# Reshaping a minibinder against a flavin reductase

The target is a flavin reductase family protein from Hyphomicrobiales. The site spans a largely hydrophobic face of its strands, with neighbouring loops and helices.

Target sequence: MTMTVMPQGFPSMDDAQFRAAMRQLAAGVAVVTTVDGGRRYGITVTSAASVSEDPPLISIGVNKQSWICDALMRSRTFCISILGASQRDIAVGFSRLPRESRFDAGEWTTLATGAPALVGAPAIFDCELFTSVEVKTHHLVIGRILTTRTADSAPLIYRDRKYLTVNEMAD

Starting binder: VVSPEELYSRLLRAVLHHLAQAEAFGDDDGDDGSGSSSSSSFFDYEEAQRTAQKALRKVMKRR

The binder has 63 residues, forming two helices joined by a long loop. Its first helix runs past target Val51, Ser47 and Thr46, while its second lies against target Val133 and Phe130. All structures and binding outcomes here come from computation, not experiment.

Each round makes substitutions in the current lead, initially the starting binder, and they carry forward only if predicted binding improves.

## Round 1: D27S/F43Q

In the binder's long loop, Asp27 has no lasting target contact, while Phe43 rests on target Phe18. Modelling places D27S/F43Q below the current lead. No reliable pose emerges. Losing an aromatic contact could be responsible, but the two substitutions are not separated here.

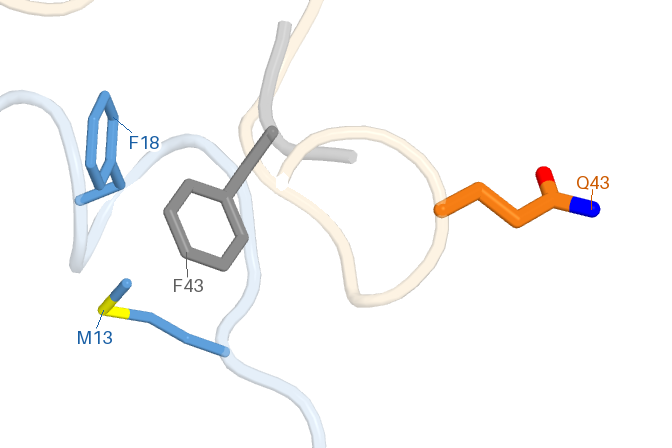
F43Q overlaid on the earlier pose near target Met13 and Phe18, with the old side chain gray, the new one orange and target residues blue. Dashes in these pictures mark polar contacts in a single prediction; the text goes by what most predictions agree on, which may be fewer bonds.

## Round 2: R63A

The binder's last residue, Arg63, lies against target Pro55. With R63A, the binder ends up with weaker predicted binding. Its placement becomes uncertain, perhaps because alanine has neither the reach to cover the proline nor a positive charge to complement nearby target Asp54.

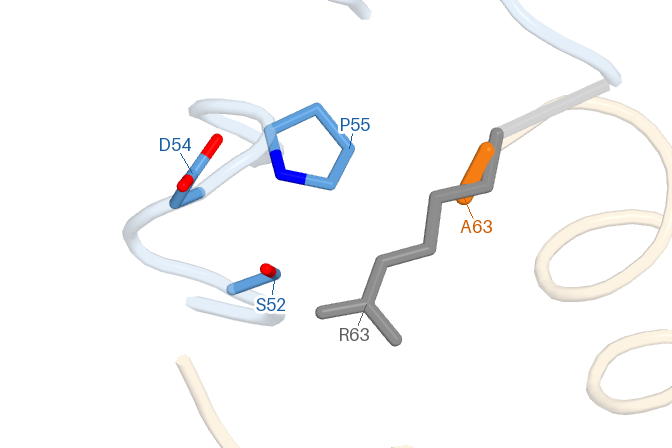
R63A beside target Ser52, Asp54 and Pro55.

## Round 3: A55L

Ala55, in the binder's second helix, touches target Val133. Under A55L, computed binding is worse. The model cannot settle on a pose. Alanine lets a helix approach a strand closely, and leucine may be awkward to accommodate there.

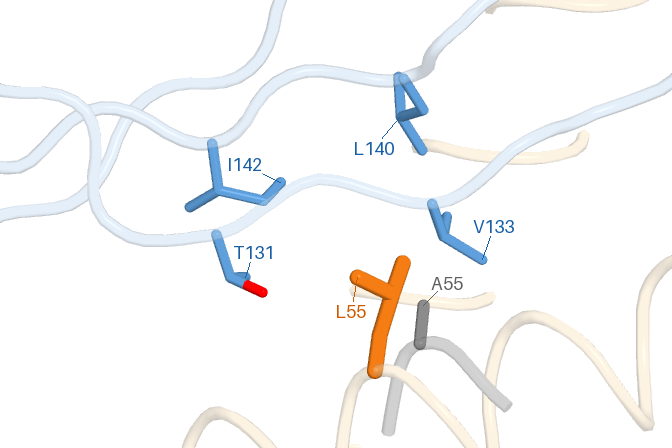
A55L among target Thr131, Val133, Leu140 and Ile142.

## Round 4: R63E

Binder Arg63, the contact with target Pro55, now becomes glutamate. R63E lowers predicted affinity sharply, and leaves no dependable pose. Together with the milder loss from alanine, this suggests that charge matters: removing the positive charge costs something, and placing a negative one near target Asp54 costs more.

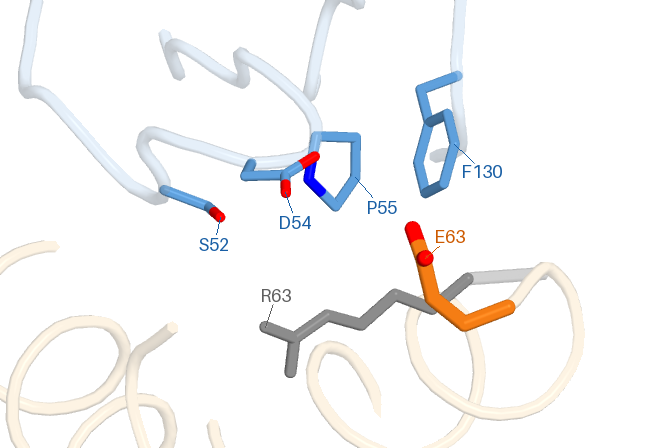
R63E overlaid on the earlier pose near target Asp54, Pro55 and Phe130.

## Round 5: R62F

Arg62, in the binder's second helix, lies on target Phe130 and hydrogen-bonds to its backbone, though it also sits near the like-charged target Arg76. R62F is predicted to weaken binding. The pose is unresolved. Phenylalanine removes the repulsion but cannot donate a side-chain hydrogen bond, which may matter more.

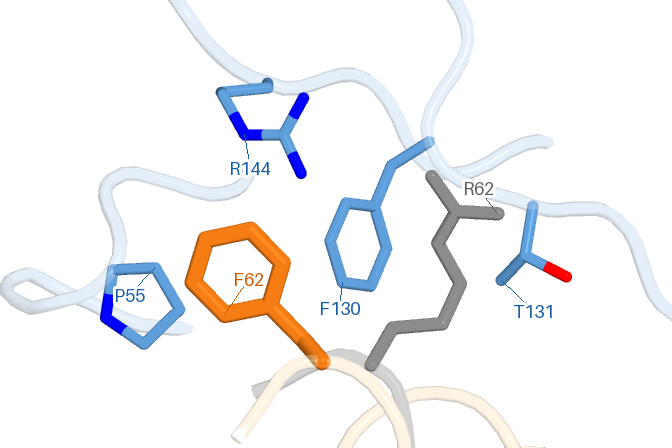
R62F near target Pro55, Phe130, Thr131 and Arg144.

## Round 6: A22L/G35Q/F43Y

Binder Ala22, in the first helix, grazes target His138. In the loop, Gly35 has no stable partner and Phe43 meets target Phe18. With all three replaced, predicted binding is impaired. There is no trustworthy pose to inspect, and no single substitution can be blamed.

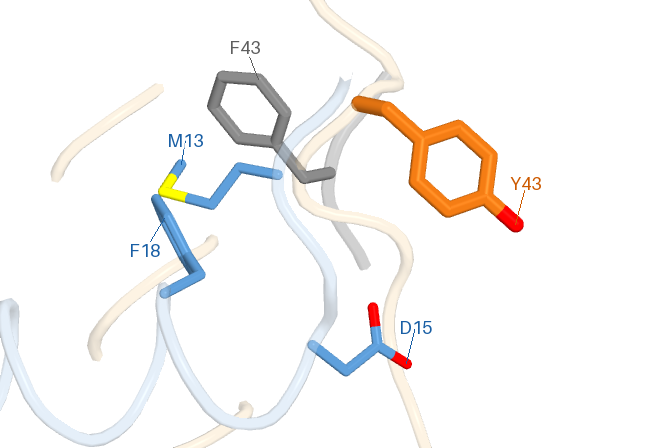
F43Y overlaid on the earlier pose near target Met13, Asp15 and Phe18.

## Round 7: V2I

Val2, in the binder's N-terminal tail, only brushes target Ser52. Modelling puts V2I above the current lead, which it replaces.

Ile2 settles against Ser52, and the backbones of binder residues 1 and 2 hydrogen-bond to target Asp54. Farther away, binder Leu19 gains target Lys136 while binder Ala24 leaves target Arg23. The slightly longer side chain probably seats the tail so that its backbone can pair with the target loop.

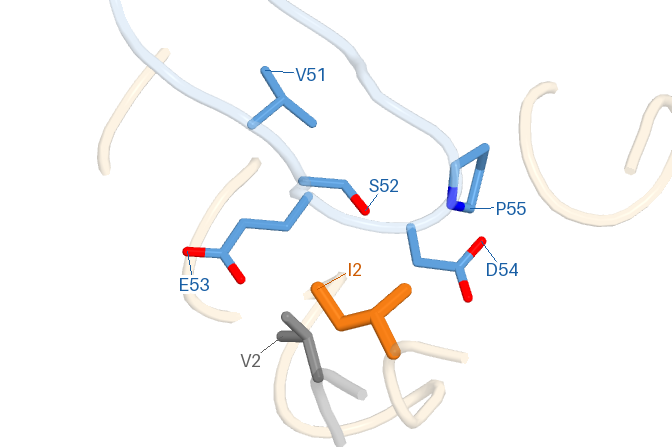
V2I alongside target Val51, Ser52, Glu53, Asp54 and Pro55.

## Round 8: V1A/L11I

Binder Val1 bonds through its backbone to target Asp54, and Leu11, in the first helix, contacts target Val51. With V1A/L11I, the binder ends up with much weaker predicted binding.

The pose shifts. Ile11 meets target Ile142 instead, Ala1 hardly reaches Asp54, and binder Ile2 gives up Ser52 and its backbone bond in exchange for target Pro55. Isoleucine branches closer to the backbone than leucine and may reposition the helix, though the smaller residue 1 could also loosen the tail.

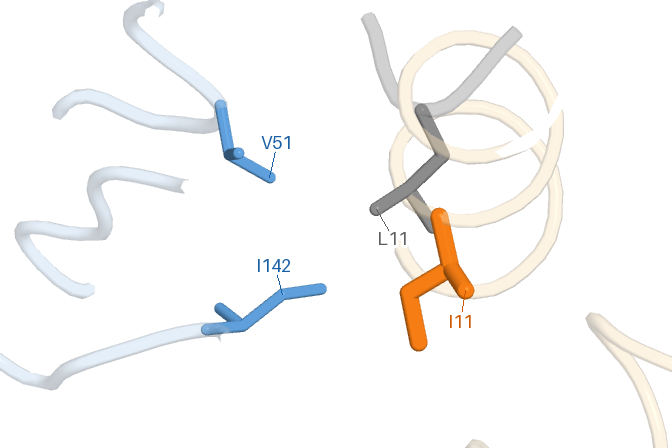
L11I with target Val51 and Ile142.

## Round 9: D27S

In the current lead, loop residue Asp27 just skims target Asn63. Under D27S alone, computed binding is worse.

Ser27 finds no regular partner, the tail's hydrogen bonds to target Asp54 disappear, and binder Glu23 leaves target Met22. Local contacts do not explain these distant effects. The result does suggest that F43Q need not account for the whole loss in round 1.

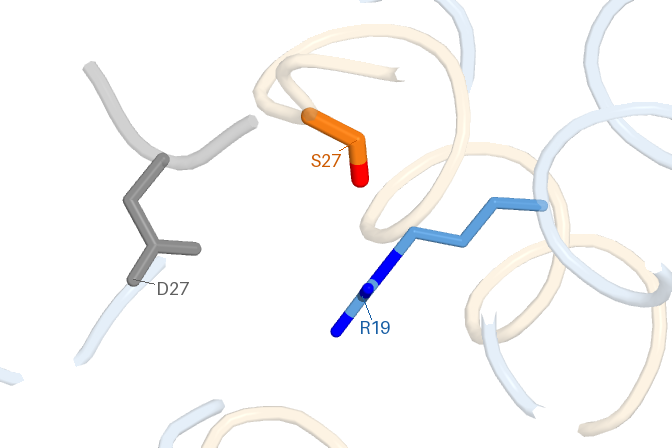
D27S near target Arg19, with the old binder overlaid on the new pose.

## Round 10: G35E/D44T

Neither Gly35 nor Asp44, both in the binder's long loop, keeps contact with the target. G35E/D44T raises predicted affinity and becomes the current lead.

The new side chains make no lasting contact either, but binder Phe43 now lies against target Val135 and Lys136. The effect is probably indirect, through the loop's shape, and neither substitution can be credited alone.

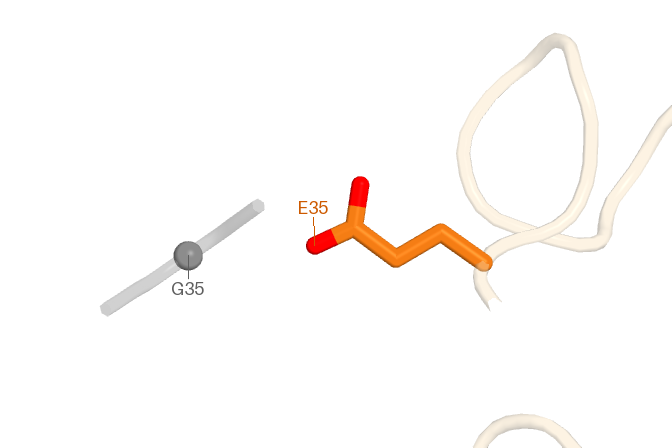
G35E, with the old binder overlaid on the new pose and no target residue close enough to draw.

## Round 11: D28G/V59I

Binder Asp28, in the loop, grazes target Asn63, while Val59, in the second helix, sits on target Phe130. D28G/V59I leaves predicted binding about as it is, and is not kept.

Ile59 reaches target Leu57 as well as Phe130, and Gly28 lightly touches target Thr44, Phe94 and Ser95. The extra hydrophobic contact brings no evident gain in this pairing.

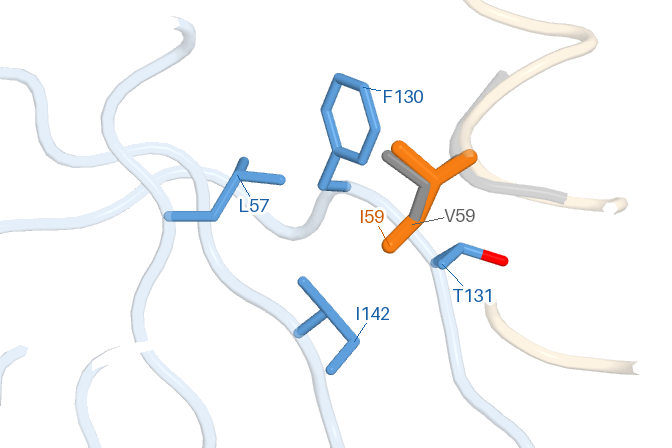
V59I among target Leu57, Phe130, Thr131 and Ile142.

## Round 12: L11M/F43Y

Binder Leu11 rests on target Val51, and binder Phe43 on target Val135 and Lys136. When they become methionine and tyrosine, predicted binding is severely impaired.

No convincing pose remains. Methionine is more flexible than leucine, and tyrosine adds a hydroxyl that is costly to bury. Both positions have featured in earlier losses, but neither has been changed alone.

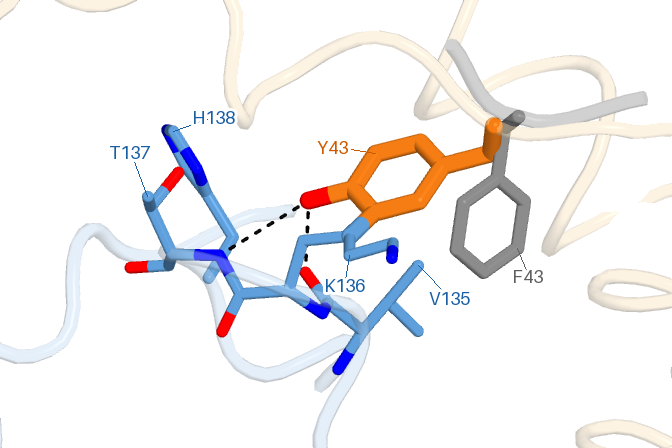
F43Y beside target Val135, Lys136, Thr137 and His138.

## Round 13: R10H/A20S/D28N

In the binder's first helix, Arg10 lies against target Val51 and Ala20 brushes target Met22 and Leu25. Loop residue Asp28 is marginally in touch with target Asn63. Modelling places R10H/A20S/D28N far below the current lead.

The binder cannot be placed with confidence. Histidine lacks arginine's reach and serine favors a helix less than alanine does, so there are several plausible causes.

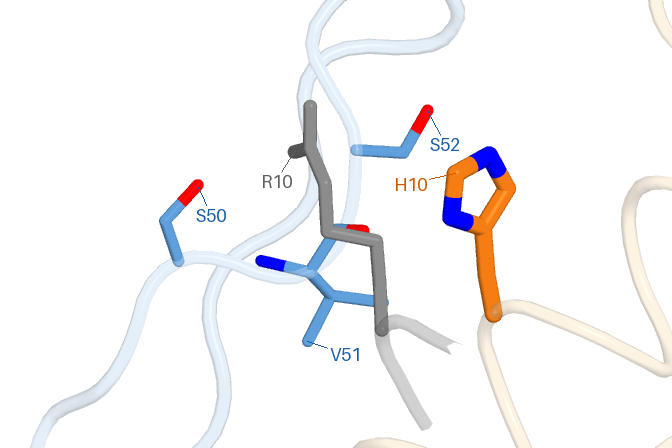
R10H near target Ser50, Val51 and Ser52.

## Round 14: V1M/E23W/A55L

Binder Val1 touches and hydrogen-bonds to target Asp54, Glu23 in the first helix contacts target Arg19, and Ala55 meets target Val133. With V1M/E23W/A55L, the binder ends up with far weaker predicted binding.

Met1 and Leu55 keep the old partners, Trp23 lies on target Phe18 and Met22, and binder Val15 and His18 gain target Leu140. These contacts do not explain the drop. A55L is a suspect, given round 3, as is the loss of an acidic side chain near Arg19.

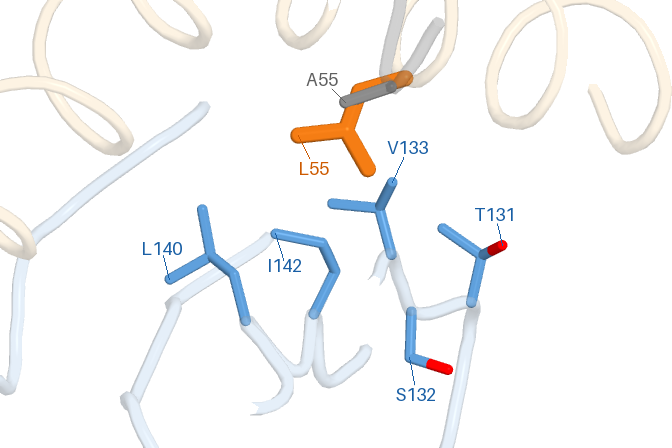
A55L near target Thr131, Val133, Leu140 and Ile142.

## Round 15: H17F/H18Q/D28G

In the binder's first helix, His17 touches target Ser47 and hydrogen-bonds to the backbone of target Thr46, while His18 contacts target Gly61, Val135 and His138. Loop residue Asp28 grazes target Asn63. Under H17F/H18Q/D28G, computed binding is better, making this the current lead.

Phe17 stays on Ser47 without the Thr46 bond. Gln18 hydrogen-bonds to Ser47 and retains Val135 and His138, while Gly28 has no steady partner. Binder Ala14 and Val15 gain target Leu140 and Val135, respectively, suggesting a snugger helix. D28G brought no gain alongside V59I, which points tentatively to the histidine replacements.

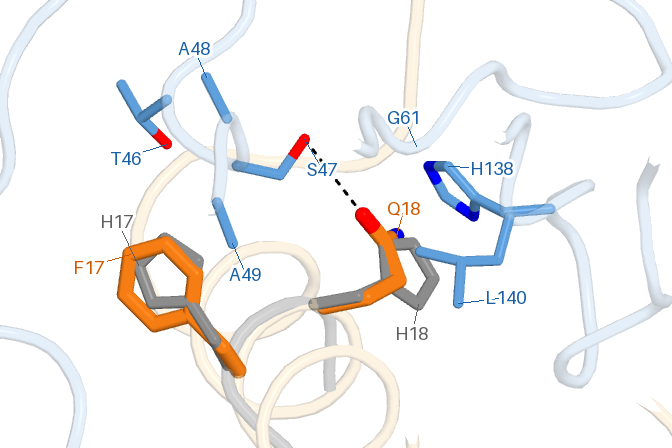
H17F and H18Q among target Thr46, Ser47, Gly61, His138 and Leu140.

## Round 16: V1M

Binder Val1 rests on target Asp54 and bonds to it through the backbone. V1M keeps predicted affinity essentially unchanged and is not adopted.

Met1 preserves both interactions and adds target Pro55. A backbone bond can survive a change of side chain, which may explain the tolerance. It also makes V1M a less likely cause of the loss in round 14.

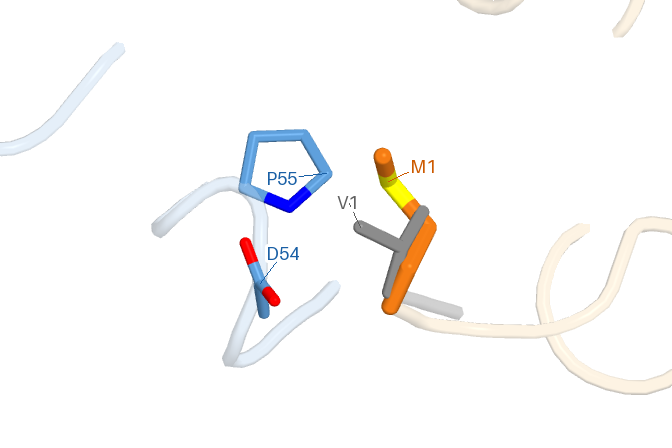
V1M beside target Asp54 and Pro55.

## What this target wants from a binder

The best design comes from round 15 and carries V2I/H17F/H18Q/D28G/G35E/D44T. Its modelled interface is confident, and its predicted binding is far better than the starting binder's.

Final binder: VISPEELYSRLLRAVLFQLAQAEAFGDGDGDDGSESSSSSSFFTYEEAQRTAQKALRKVMKRR

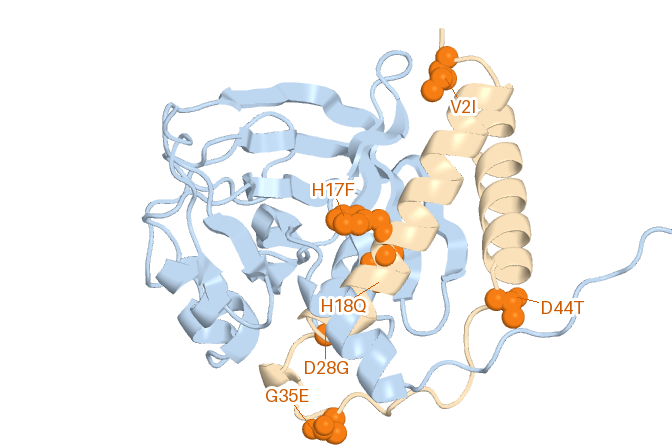
The final complex, with the target pale blue, the binder pale orange and side chains that differ from the start as orange spheres.

The predictions favor isoleucine at binder position 2, against target Ser52, with the tail's backbone bonded to target Asp54. Position 1 accepts valine or methionine. Along the first helix, the favored design keeps Arg10 and Leu11 on target Val51. It pairs aromatic Phe17 and polar Gln18 at target Ser47, followed by Gln21 bonding to target Thr46 and Phe25 lying on target Tyr158.

In the binder's loop, the predictions favor keeping Asp27, and Phe43 against target Val135 and Lys136. Binder Asp31 and Asp32 form salt bridges with target Arg99, though neither was varied. At the far end, the preferences are a small residue at binder position 55 facing target Val133, and arginines at 62 and 63 by target Phe130 and Pro55.

The predictions argue against leucine at binder position 55, serine at 27, phenylalanine at 62, and alanine or especially glutamate at 63. Replacing binder Leu11 or Phe43 also looks risky, although that evidence comes only from combined substitutions. Added bulk and new contacts do not by themselves improve predicted binding.